# Shaping an antibody against a PTS EIIA domain

A lone histidine sits on a strand at this binding site, among hydrophobic side chains and near a helix rich in acidic residues. The target is the PTS EIIA type-2 domain-containing protein of Ligilactobacillus acidipiscis, and the binder is an antibody Fv. Every structure and binding effect described here is computed, not measured.

Target sequence: MCKKAALLQMYTKIGDGRMRELLQKKYIYLDVDLHTREEVFHFISKESFKLGLAENQVAVGRSLAEREEQSSTGVLDGIAIPHAISADIKVPAILFIRAKEGVTDWQTIDNSQVKQVITMLVPKDGEQEHLETLADLSGELVDEEQRKKLAACLSVDEVYDFLNQNDNSR

Starting design: VH: EVQLVESGAEVKKPGSSVKVSCKASGYFFSMAHIHWVRQAPGQGLEWMGGILHFFVADYYAQKFQGRVTITADESTSTAYMELSSLRSEDTAVYYCARDGYKATRVIDVWGQGTTVTVSS VL: QSALTQPASVSGSLGQSVTISCTGTSSDIGVYSYLSWYQQHPGKAPNLMIYEINRPSGVSNRFSGSKSGNTASLTISGLQAEDEADYYCSSYESPADSVFGGGTKLTVL

This is the structural model for those sequences.
Amino acid sequence: MCKKAALLQMYTKIGDGRMRELLQKKYIYLDVDLHTREEVFHFISKESFKLGLAENQVAVGRSLAEREEQSSTGVLDGIAIPHAISADIKVPAILFIRAKEGVTDWQTIDNSQVKQVITMLVPKDGEQEHLETLADLSGELVDEEQRKKLAACLSVDEVYDFLNQNDNSR
Amino acid sequence: EVQLVESGAEVKKPGSSVKVSCKASGYFFSMAHIHWVRQAPGQGLEWMGGILHFFVADYYAQKFQGRVTITADESTSTAYMELSSLRSEDTAVYYCARDGYKATRVIDVWGQGTTVTVSS
Amino acid sequence: QSALTQPASVSGSLGQSVTISCTGTSSDIGVYSYLSWYQQHPGKAPNLMIYEINRPSGVSNRFSGSKSGNTASLTISGLQAEDEADYYCSSYESPADSVFGGGTKLTVL
Repeated sequence: MCKKAALLQMYTKIGDGRMRELLQKKYIYLDVDLHTREEVFHFISKESFKLGLAENQVAVGRSLAEREEQSSTGVLDGIAIPHAISADIKVPAILFIRAKEGVTDWQTIDNSQVKQVITMLVPKDGEQEHLETLADLSGELVDEEQRKKLAACLSVDEVYDFLNQNDNSR
Repeated sequence: EVQLVESGAEVKKPGSSVKVSCKASGYFFSMAHIHWVRQAPGQGLEWMGGILHFFVADYYAQKFQGRVTITADESTSTAYMELSSLRSEDTAVYYCARDGYKATRVIDVWGQGTTVTVSS
Repeated sequence: QSALTQPASVSGSLGQSVTISCTGTSSDIGVYSYLSWYQQHPGKAPNLMIYEINRPSGVSNRFSGSKSGNTASLTISGLQAEDEADYYCSSYESPADSVFGGGTKLTVL
């Protein structure tokens, strides 16, 4: 059973006071039939455009590829955290993708096969604040217990609650 | 055990530059912030800037914009802070520090400090 | 533009309690209970004592943090000689804007 973890979420306190969730349930894709990193990047690019998060699908795909060329975004225990930064991204967002069979060509630090993809879409405007907020989430996933909890989430609701958890006691 | 080990003390002339290194161990280097904080003799702590290498993101306090450069080398797990156009008021202990709690702005590990003395 | 105001010094007797305040200007502290507190002995690097209202592993339960309005407080109970040090609060408001308070020297009488 997936349990809600503390402190993976931050809210901005600036602007006109509106709060915006980085992850929504419609950004969560479980058991998707994706087998290569290129297929995953294409899927992200297509869905970001379809969801109205980005205005240019090609620009999203290029940004993902350019970041990956610097070093792999594969981390540990089958988790990858690819990210795109583009002027064509209009809404900061996190997309969660769980590949049904795993992805074969995405190198990780522990040589695990990527199955869980946490994608970060970052607008150019205000990018530094967005990156800092998203870094809080990714930093939690360095913790093995948090990775185990994520892997135990079996439904969209469970993934949403885990990744969107409020600040709380430790 | 998470550790940050800084390079040795330096004596510099005004107008020159200094580059302090910070070797990290015991954690996934690119996925946590490294901050640089200095402390002039008898003074308080002053934040200079930081880097989050995984996102290719570096940021600087406005006071130091244009004089400080913060970089990282993932292959050696080492962060660097270079301060240029040194003045006598830059004499200080320079700390690197890791941000490792969920709020990402809570420094939980400090290097031992590097004394930089700027004098003629 | 944020500033964190701490008293320059506080003192307390062995075995007593002391409270060190940290007050922000405008809304620096008030949105979340989210200051960190650092202890620094002479010649040493600072150590994290409290983050938000939590203690890191290895920090004595004699140290506690609290917040009320735009003021955060570090309370040290059962004062011991080794508690004599400088104490700093710190807050983070934006990616490029971390701030430390001016520091408080604690003297144990």

The prefixes H: and L: mark the antibody's heavy and light chains, and target residues have no prefix. Numbering is sequential along each chain. Each round mutates the template, the best design so far, and is compared with it.

## The hydrophobic patch

Problem: What happens when round 1 combines H:M31→K and L:N54→W?

Solution: Predicted binding is greatly reduced, and the starting design remains the template. H:M31 in CDR-H1 rests against V75, S138 and V142, while L:N54 in CDR-L2 has no steady contact. The variant cannot be placed reliably. Burying a charge among valines may be costly, but the mutations are not tested separately.

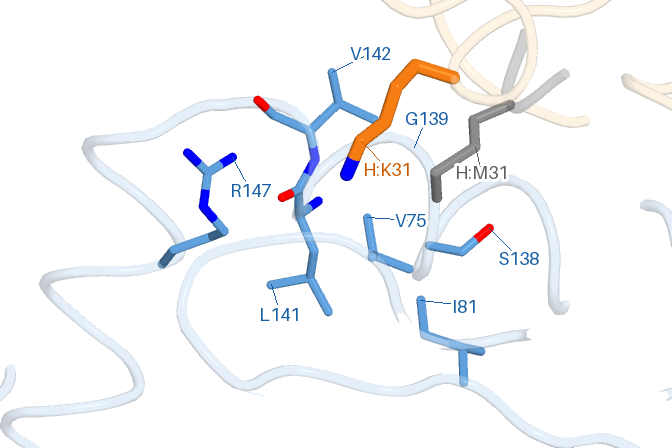
H:M31→K is overlaid on the earlier pose near V75, S138 and V142, with the old side chain gray, the new one orange and target residues blue. The close-ups each come from a single predicted structure, whose polar contacts are dashed; some don't hold up in repeat predictions, and the text doesn't count them.

Problem: How do H:F54→Q and H:K102→Y fare in round 2?

Solution: The modelled interaction gets much weaker, and both are dropped. H:F54 in CDR-H2 lies against T73, I81 and the site's histidine, H83, with backbone hydrogen bonds to R67 and H83. H:K102 in CDR-H3 only grazes E140. Losing the phenyl ring is a plausible cause, though a double mutant with no dependable pose cannot establish that.

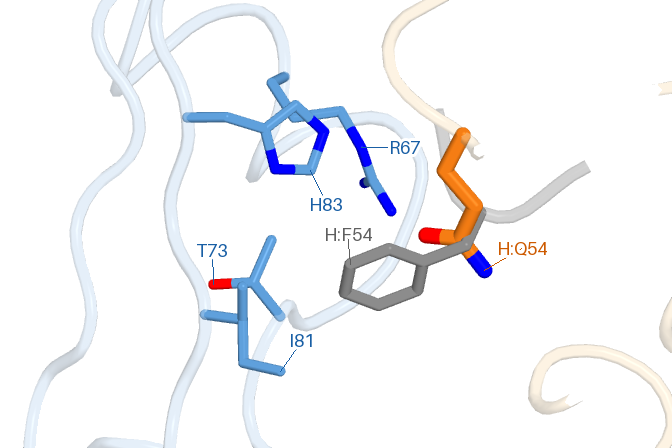
H:F54→Q is laid onto the earlier pose beside R67, T73, I81 and H83.

## The edges of the site

Problem: What does L:S33→K do in round 3?

Solution: Predicted affinity is higher, and the lysine joins the template. The serine in CDR-L1 makes no lasting contact, whereas lysine just reaches E129 as the pose shifts. So light a touch explains little, but a positive charge may suit the acidic helix.

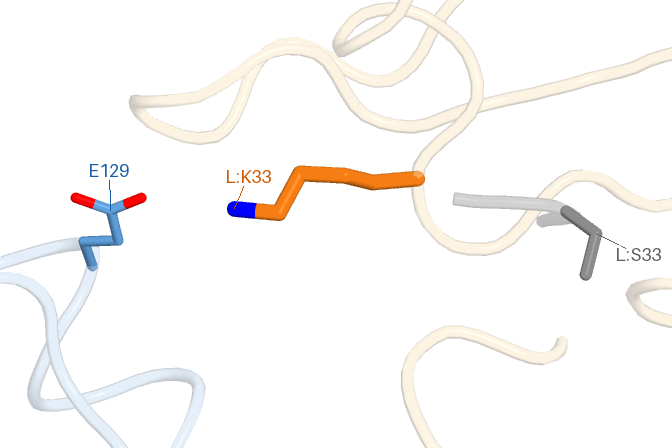
L:S33→K appears near E129, with the old binder laid onto the new pose.

Problem: Round 4 tries H:S30→F in CDR-H1. What follows?

Solution: This mutation is predicted to strengthen binding and is carried forward. Where serine has no steady partner, phenylalanine meets V75 and I109, probably extending the hydrophobic interface. The pose also shifts: H:Y101 reaches G139, and H:T104 trades packing against D136 for packing against E132 and a hydrogen bond to its backbone.

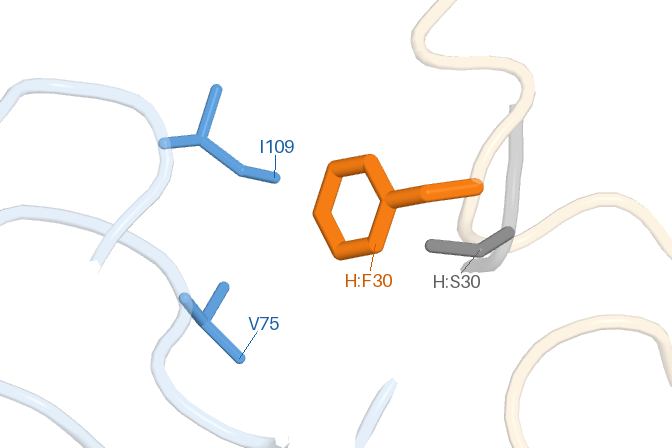
H:S30→F is shown with V75 and I109.

## CDR-H3 along the helix

Problem: How does H:K102→T affect the design in round 5?

Solution: Predicted binding is reduced, so the template stays. The lysine lies against E140, while threonine meets Y11 and D136 in a shifted pose. H:A103 gains contact with E132, but H:T104 loses its hold on E132 and its backbone hydrogen bond to D136, which may account for the decline.

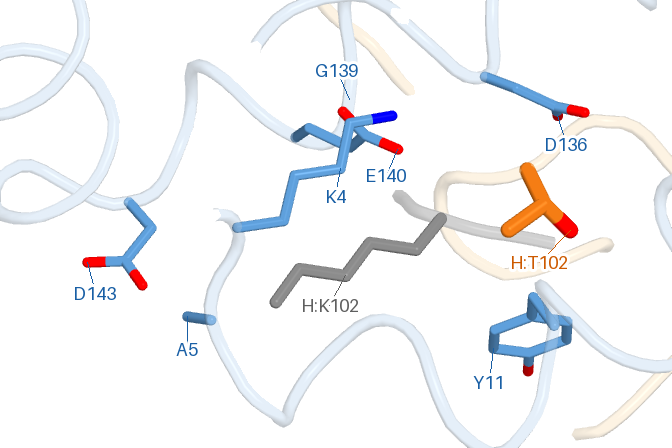
H:K102→T is shown among residues including Y11, D136 and E140.

Problem: What if round 6 pairs H:K102→T with H:A103→H?

Solution: The pair outperforms the template in silico, and both are kept. Threonine now retains lysine's contact with E140 and adds G139, while H:F28 gains I109. Histidine, like the alanine before it, only brushes D136. Comparison with round 5 shows that it helps alongside threonine, perhaps by influencing loop shape, since its own contacts offer no explanation.

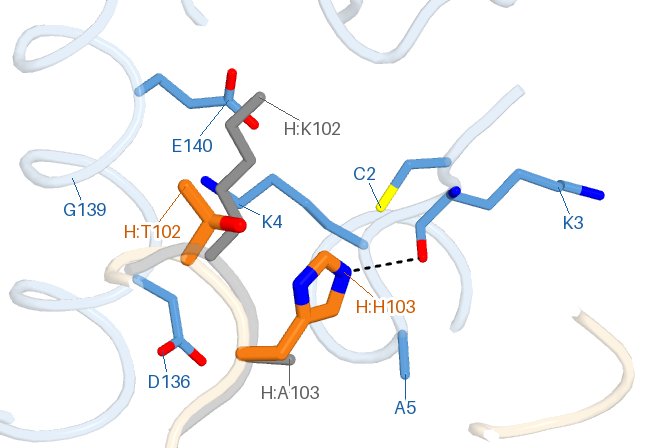
H:K102→T and H:A103→H appear near D136, G139 and E140.

## Around E132 and D136

Problem: What comes of H:Y59→V in round 7?

Solution: Predicted binding is essentially unchanged, and the template keeps tyrosine. Either side chain at this CDR-H2 position touches Q128, suggesting that the ring is dispensable. Elsewhere, L:P95 gains Q128, H:F30 loses V75 and some contacts with E132 lapse, with little net effect.

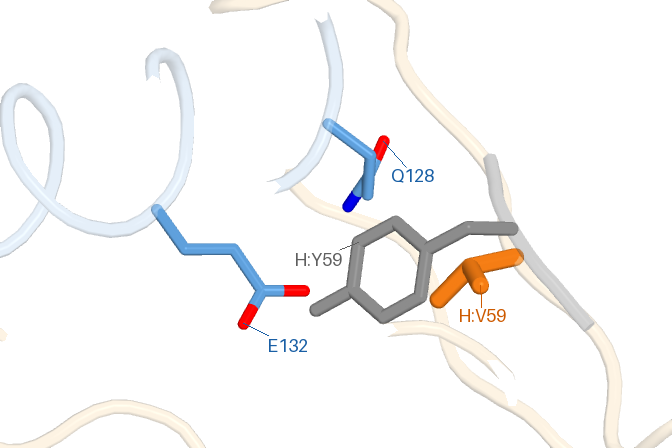
H:Y59→V is shown beside Q128 and E132.

Problem: Round 8 introduces H:T104→Y in CDR-H3. How does it compare?

Solution: Predicted affinity is far lower, and threonine stays. Its small side chain nestles against E132 and hydrogen-bonds to that residue's backbone and to D136, while its own backbone also bonds to D136. Tyrosine gives all this up and meets R170 in a shifted pose. The ring is probably too bulky to sit against the helix.

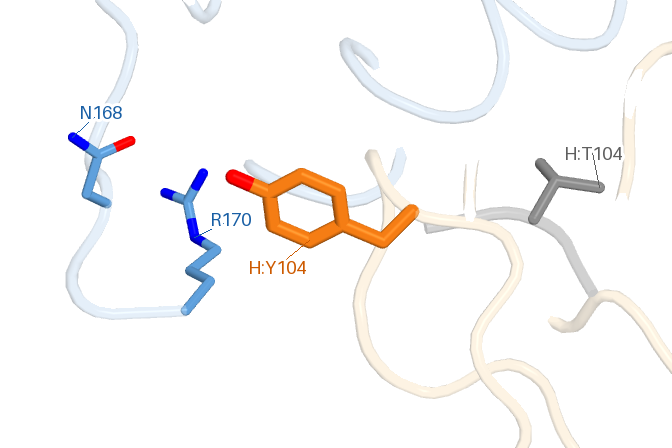
H:T104→Y appears near N168 and R170, with the old binder laid onto the new pose.

Problem: And what of H:T104→I in round 9?

Solution: The modelled interaction again gets much weaker, so the mutation is dropped. Isoleucine, branched like threonine, lies against E132 and D136 and preserves the backbone bond to D136. However, it has no hydroxyl to make the side-chain hydrogen bonds. A new salt bridge from L:K33 to E129 does not compensate, suggesting that this position needs polar bonding as well as fit.

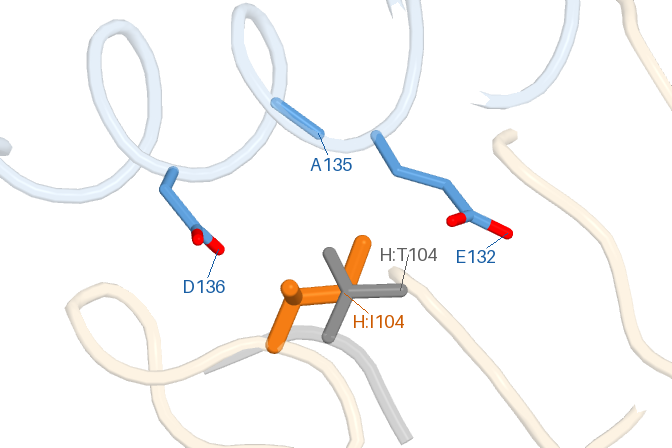
H:T104→I is shown with E132, A135 and D136.

## The tips of the heavy-chain loops

Problem: What is the effect of H:F54→S in round 10?

Solution: It is predicted to weaken binding greatly, and phenylalanine is retained. In the template, the ring contacts T73, V75, I81 and H83, and the backbone bonds to R67. The serine variant has no reliable pose. Like glutamine in round 2, serine is polar and presumably cannot replace the broad nonpolar surface, and here the change stands alone.

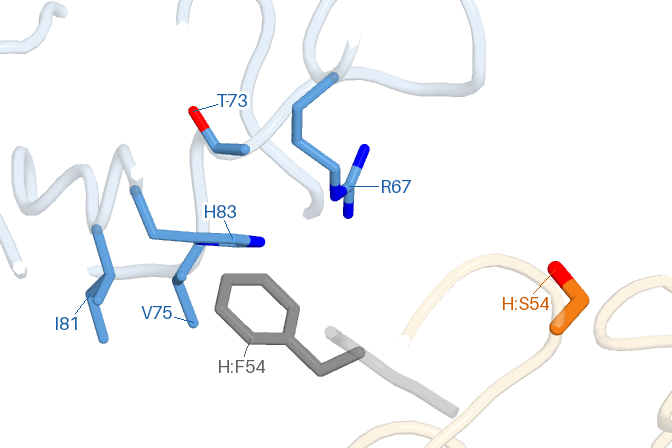
H:F54→S is overlaid on the earlier pose among R67, T73, V75, I81 and H83.

Problem: Where do H:H103→W and H:T104→D lead in round 11?

Solution: The variant underperforms by a wide margin in silico and is set aside. It replaces a histidine that skims D136 and the threonine bonded to E132 and D136, and its placement is uncertain. Aspartate may be repelled by those acids, or tryptophan may crowd the loop, but their effects cannot be separated.

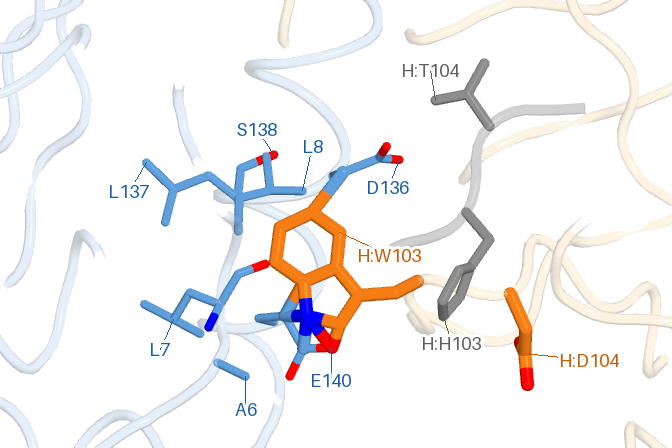
H:H103→W and H:T104→D are drawn with residues including D136, S138 and E140.

## The CDR1 loops

Problem: Does L:K33→R make a difference in round 12?

Solution: Predicted affinity is about the same, and lysine remains. Its hydrogen bond to T133 in the current template gives way to glancing arginine contacts with E129, E132 and T133. Together with round 3, this suggests that positive charge matters more than a particular bond.

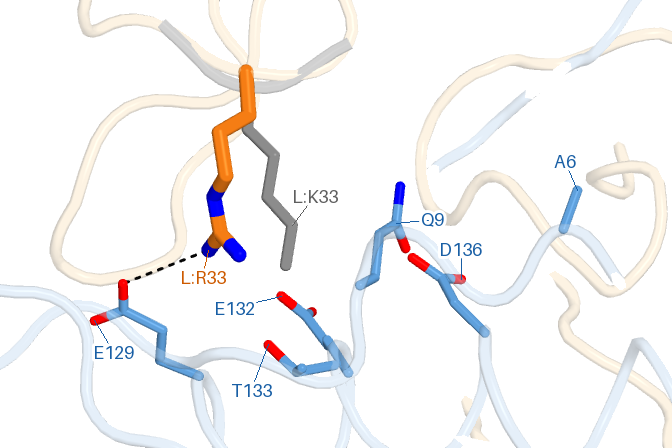
L:K33→R appears beside E129, E132 and T133.

Problem: What happens when round 13 restores serine with H:F30→S?

Solution: The modelled interaction gets weaker, so the template is unchanged. Serine loses the ring's contacts with V75 and I109, and H:L52 parts from L131 and E132, although H:F54 regains a backbone bond to H83. This mirrors round 4 and supports a role for hydrophobic contact here.

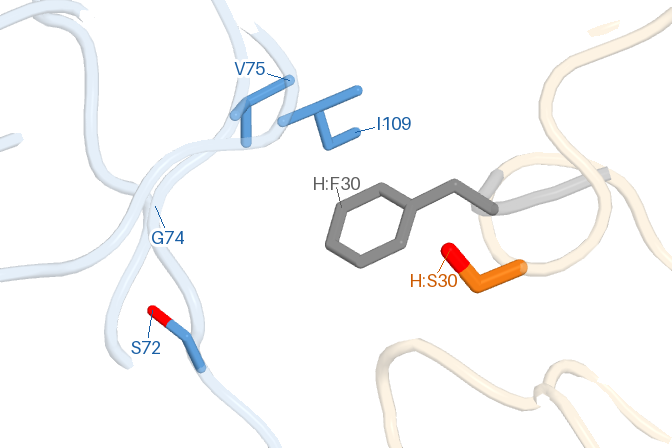
H:F30→S is shown with S72, G74, V75 and I109.

Problem: How does H:F30→M perform in round 14?

Solution: Predicted binding holds roughly level, and phenylalanine stays. Methionine reaches I109 but not V75, while H:T104 loses its bond to the E132 backbone and L:Y92 its packing against E132. A sizeable hydrophobic side chain appears sufficient, aromatic or not.

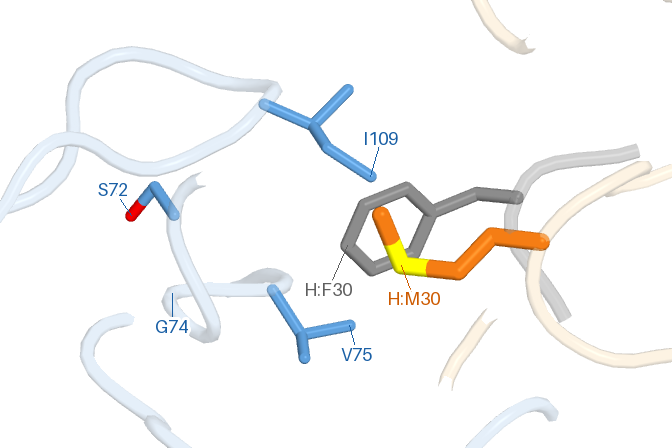
H:F30→M is drawn near V75 and I109.

## The light-chain flank

Problem: What results from L:N54→W with L:S94→R in round 15?

Solution: Predicted binding is sharply reduced, and neither is kept. L:N54 faintly touches M1, whereas tryptophan finds no steady partner. In CDR-L3, arginine exchanges serine's hydrogen bond to E129 for contact with E132, a hydrogen bond to T133 and a salt bridge to D136. The pose shifts, adding bonds from H:R105 and L:A96 but separating H:F28 from I109, H:F55 from M120 and H:T104 from the E132 backbone. Those losses may outweigh the gains, though neither mutation can be blamed alone.

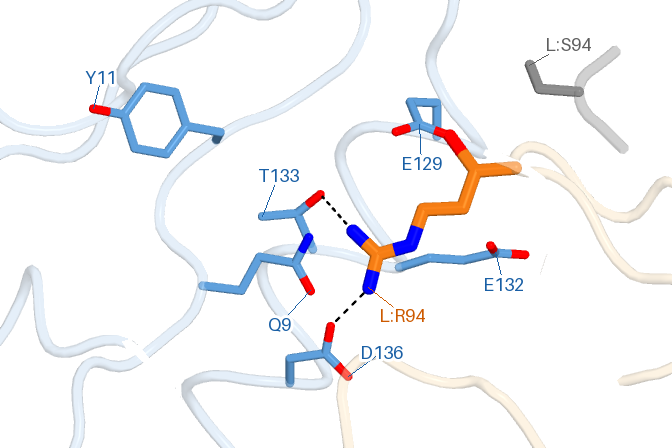
L:S94→R is shown with E129, E132, T133 and D136.

## The whole interface

The best design is the template from round 6, carrying H:S30→F, H:K102→T, H:A103→H and L:S33→K. Its predicted affinity is far higher than that of the start, and its interface is modelled with confidence.

Final design: VH: EVQLVESGAEVKKPGSSVKVSCKASGYFFFMAHIHWVRQAPGQGLEWMGGILHFFVADYYAQKFQGRVTITADESTSTAYMELSSLRSEDTAVYYCARDGYTHTRVIDVWGQGTTVTVSS VL: QSALTQPASVSGSLGQSVTISCTGTSSDIGVYKYLSWYQQHPGKAPNLMIYEINRPSGVSNRFSGSKSGNTASLTISGLQAEDEADYYCSSYESPADSVFGGGTKLTVL

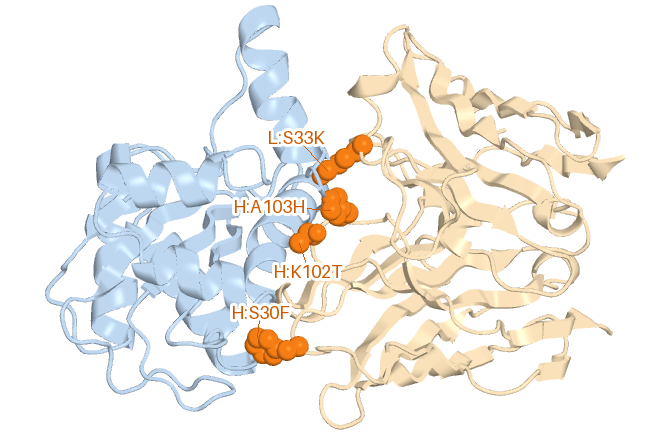
The final complex shows the target in pale blue, the binder in pale orange and side chains that differ from the start as orange spheres.

The predictions favor a binder that covers the hydrophobic patch and hydrogen-bonds to the acidic helix. On the patch, they prefer phenylalanine at H:54 against I81 and H83, and phenylalanine or methionine at H:30 against I109. H:F28, H:M31, H:L52 and H:F55 extend this nonpolar surface, though none is varied alone.

Along the helix, they favor the small, hydroxyl-bearing threonine at H:104, lysine or arginine at L:33, and threonine at H:102 when histidine accompanies it at H:103. H:R105, L:Y34, L:Y92 and L:S94 supply further polar contacts, while H:59 accepts tyrosine or valine. The models argue against small polar residues at H:30 or H:54, and against bulky or purely nonpolar ones at H:104. They also suggest that a new salt bridge is a poor trade when it comes at the cost of established packing and hydrogen bonds.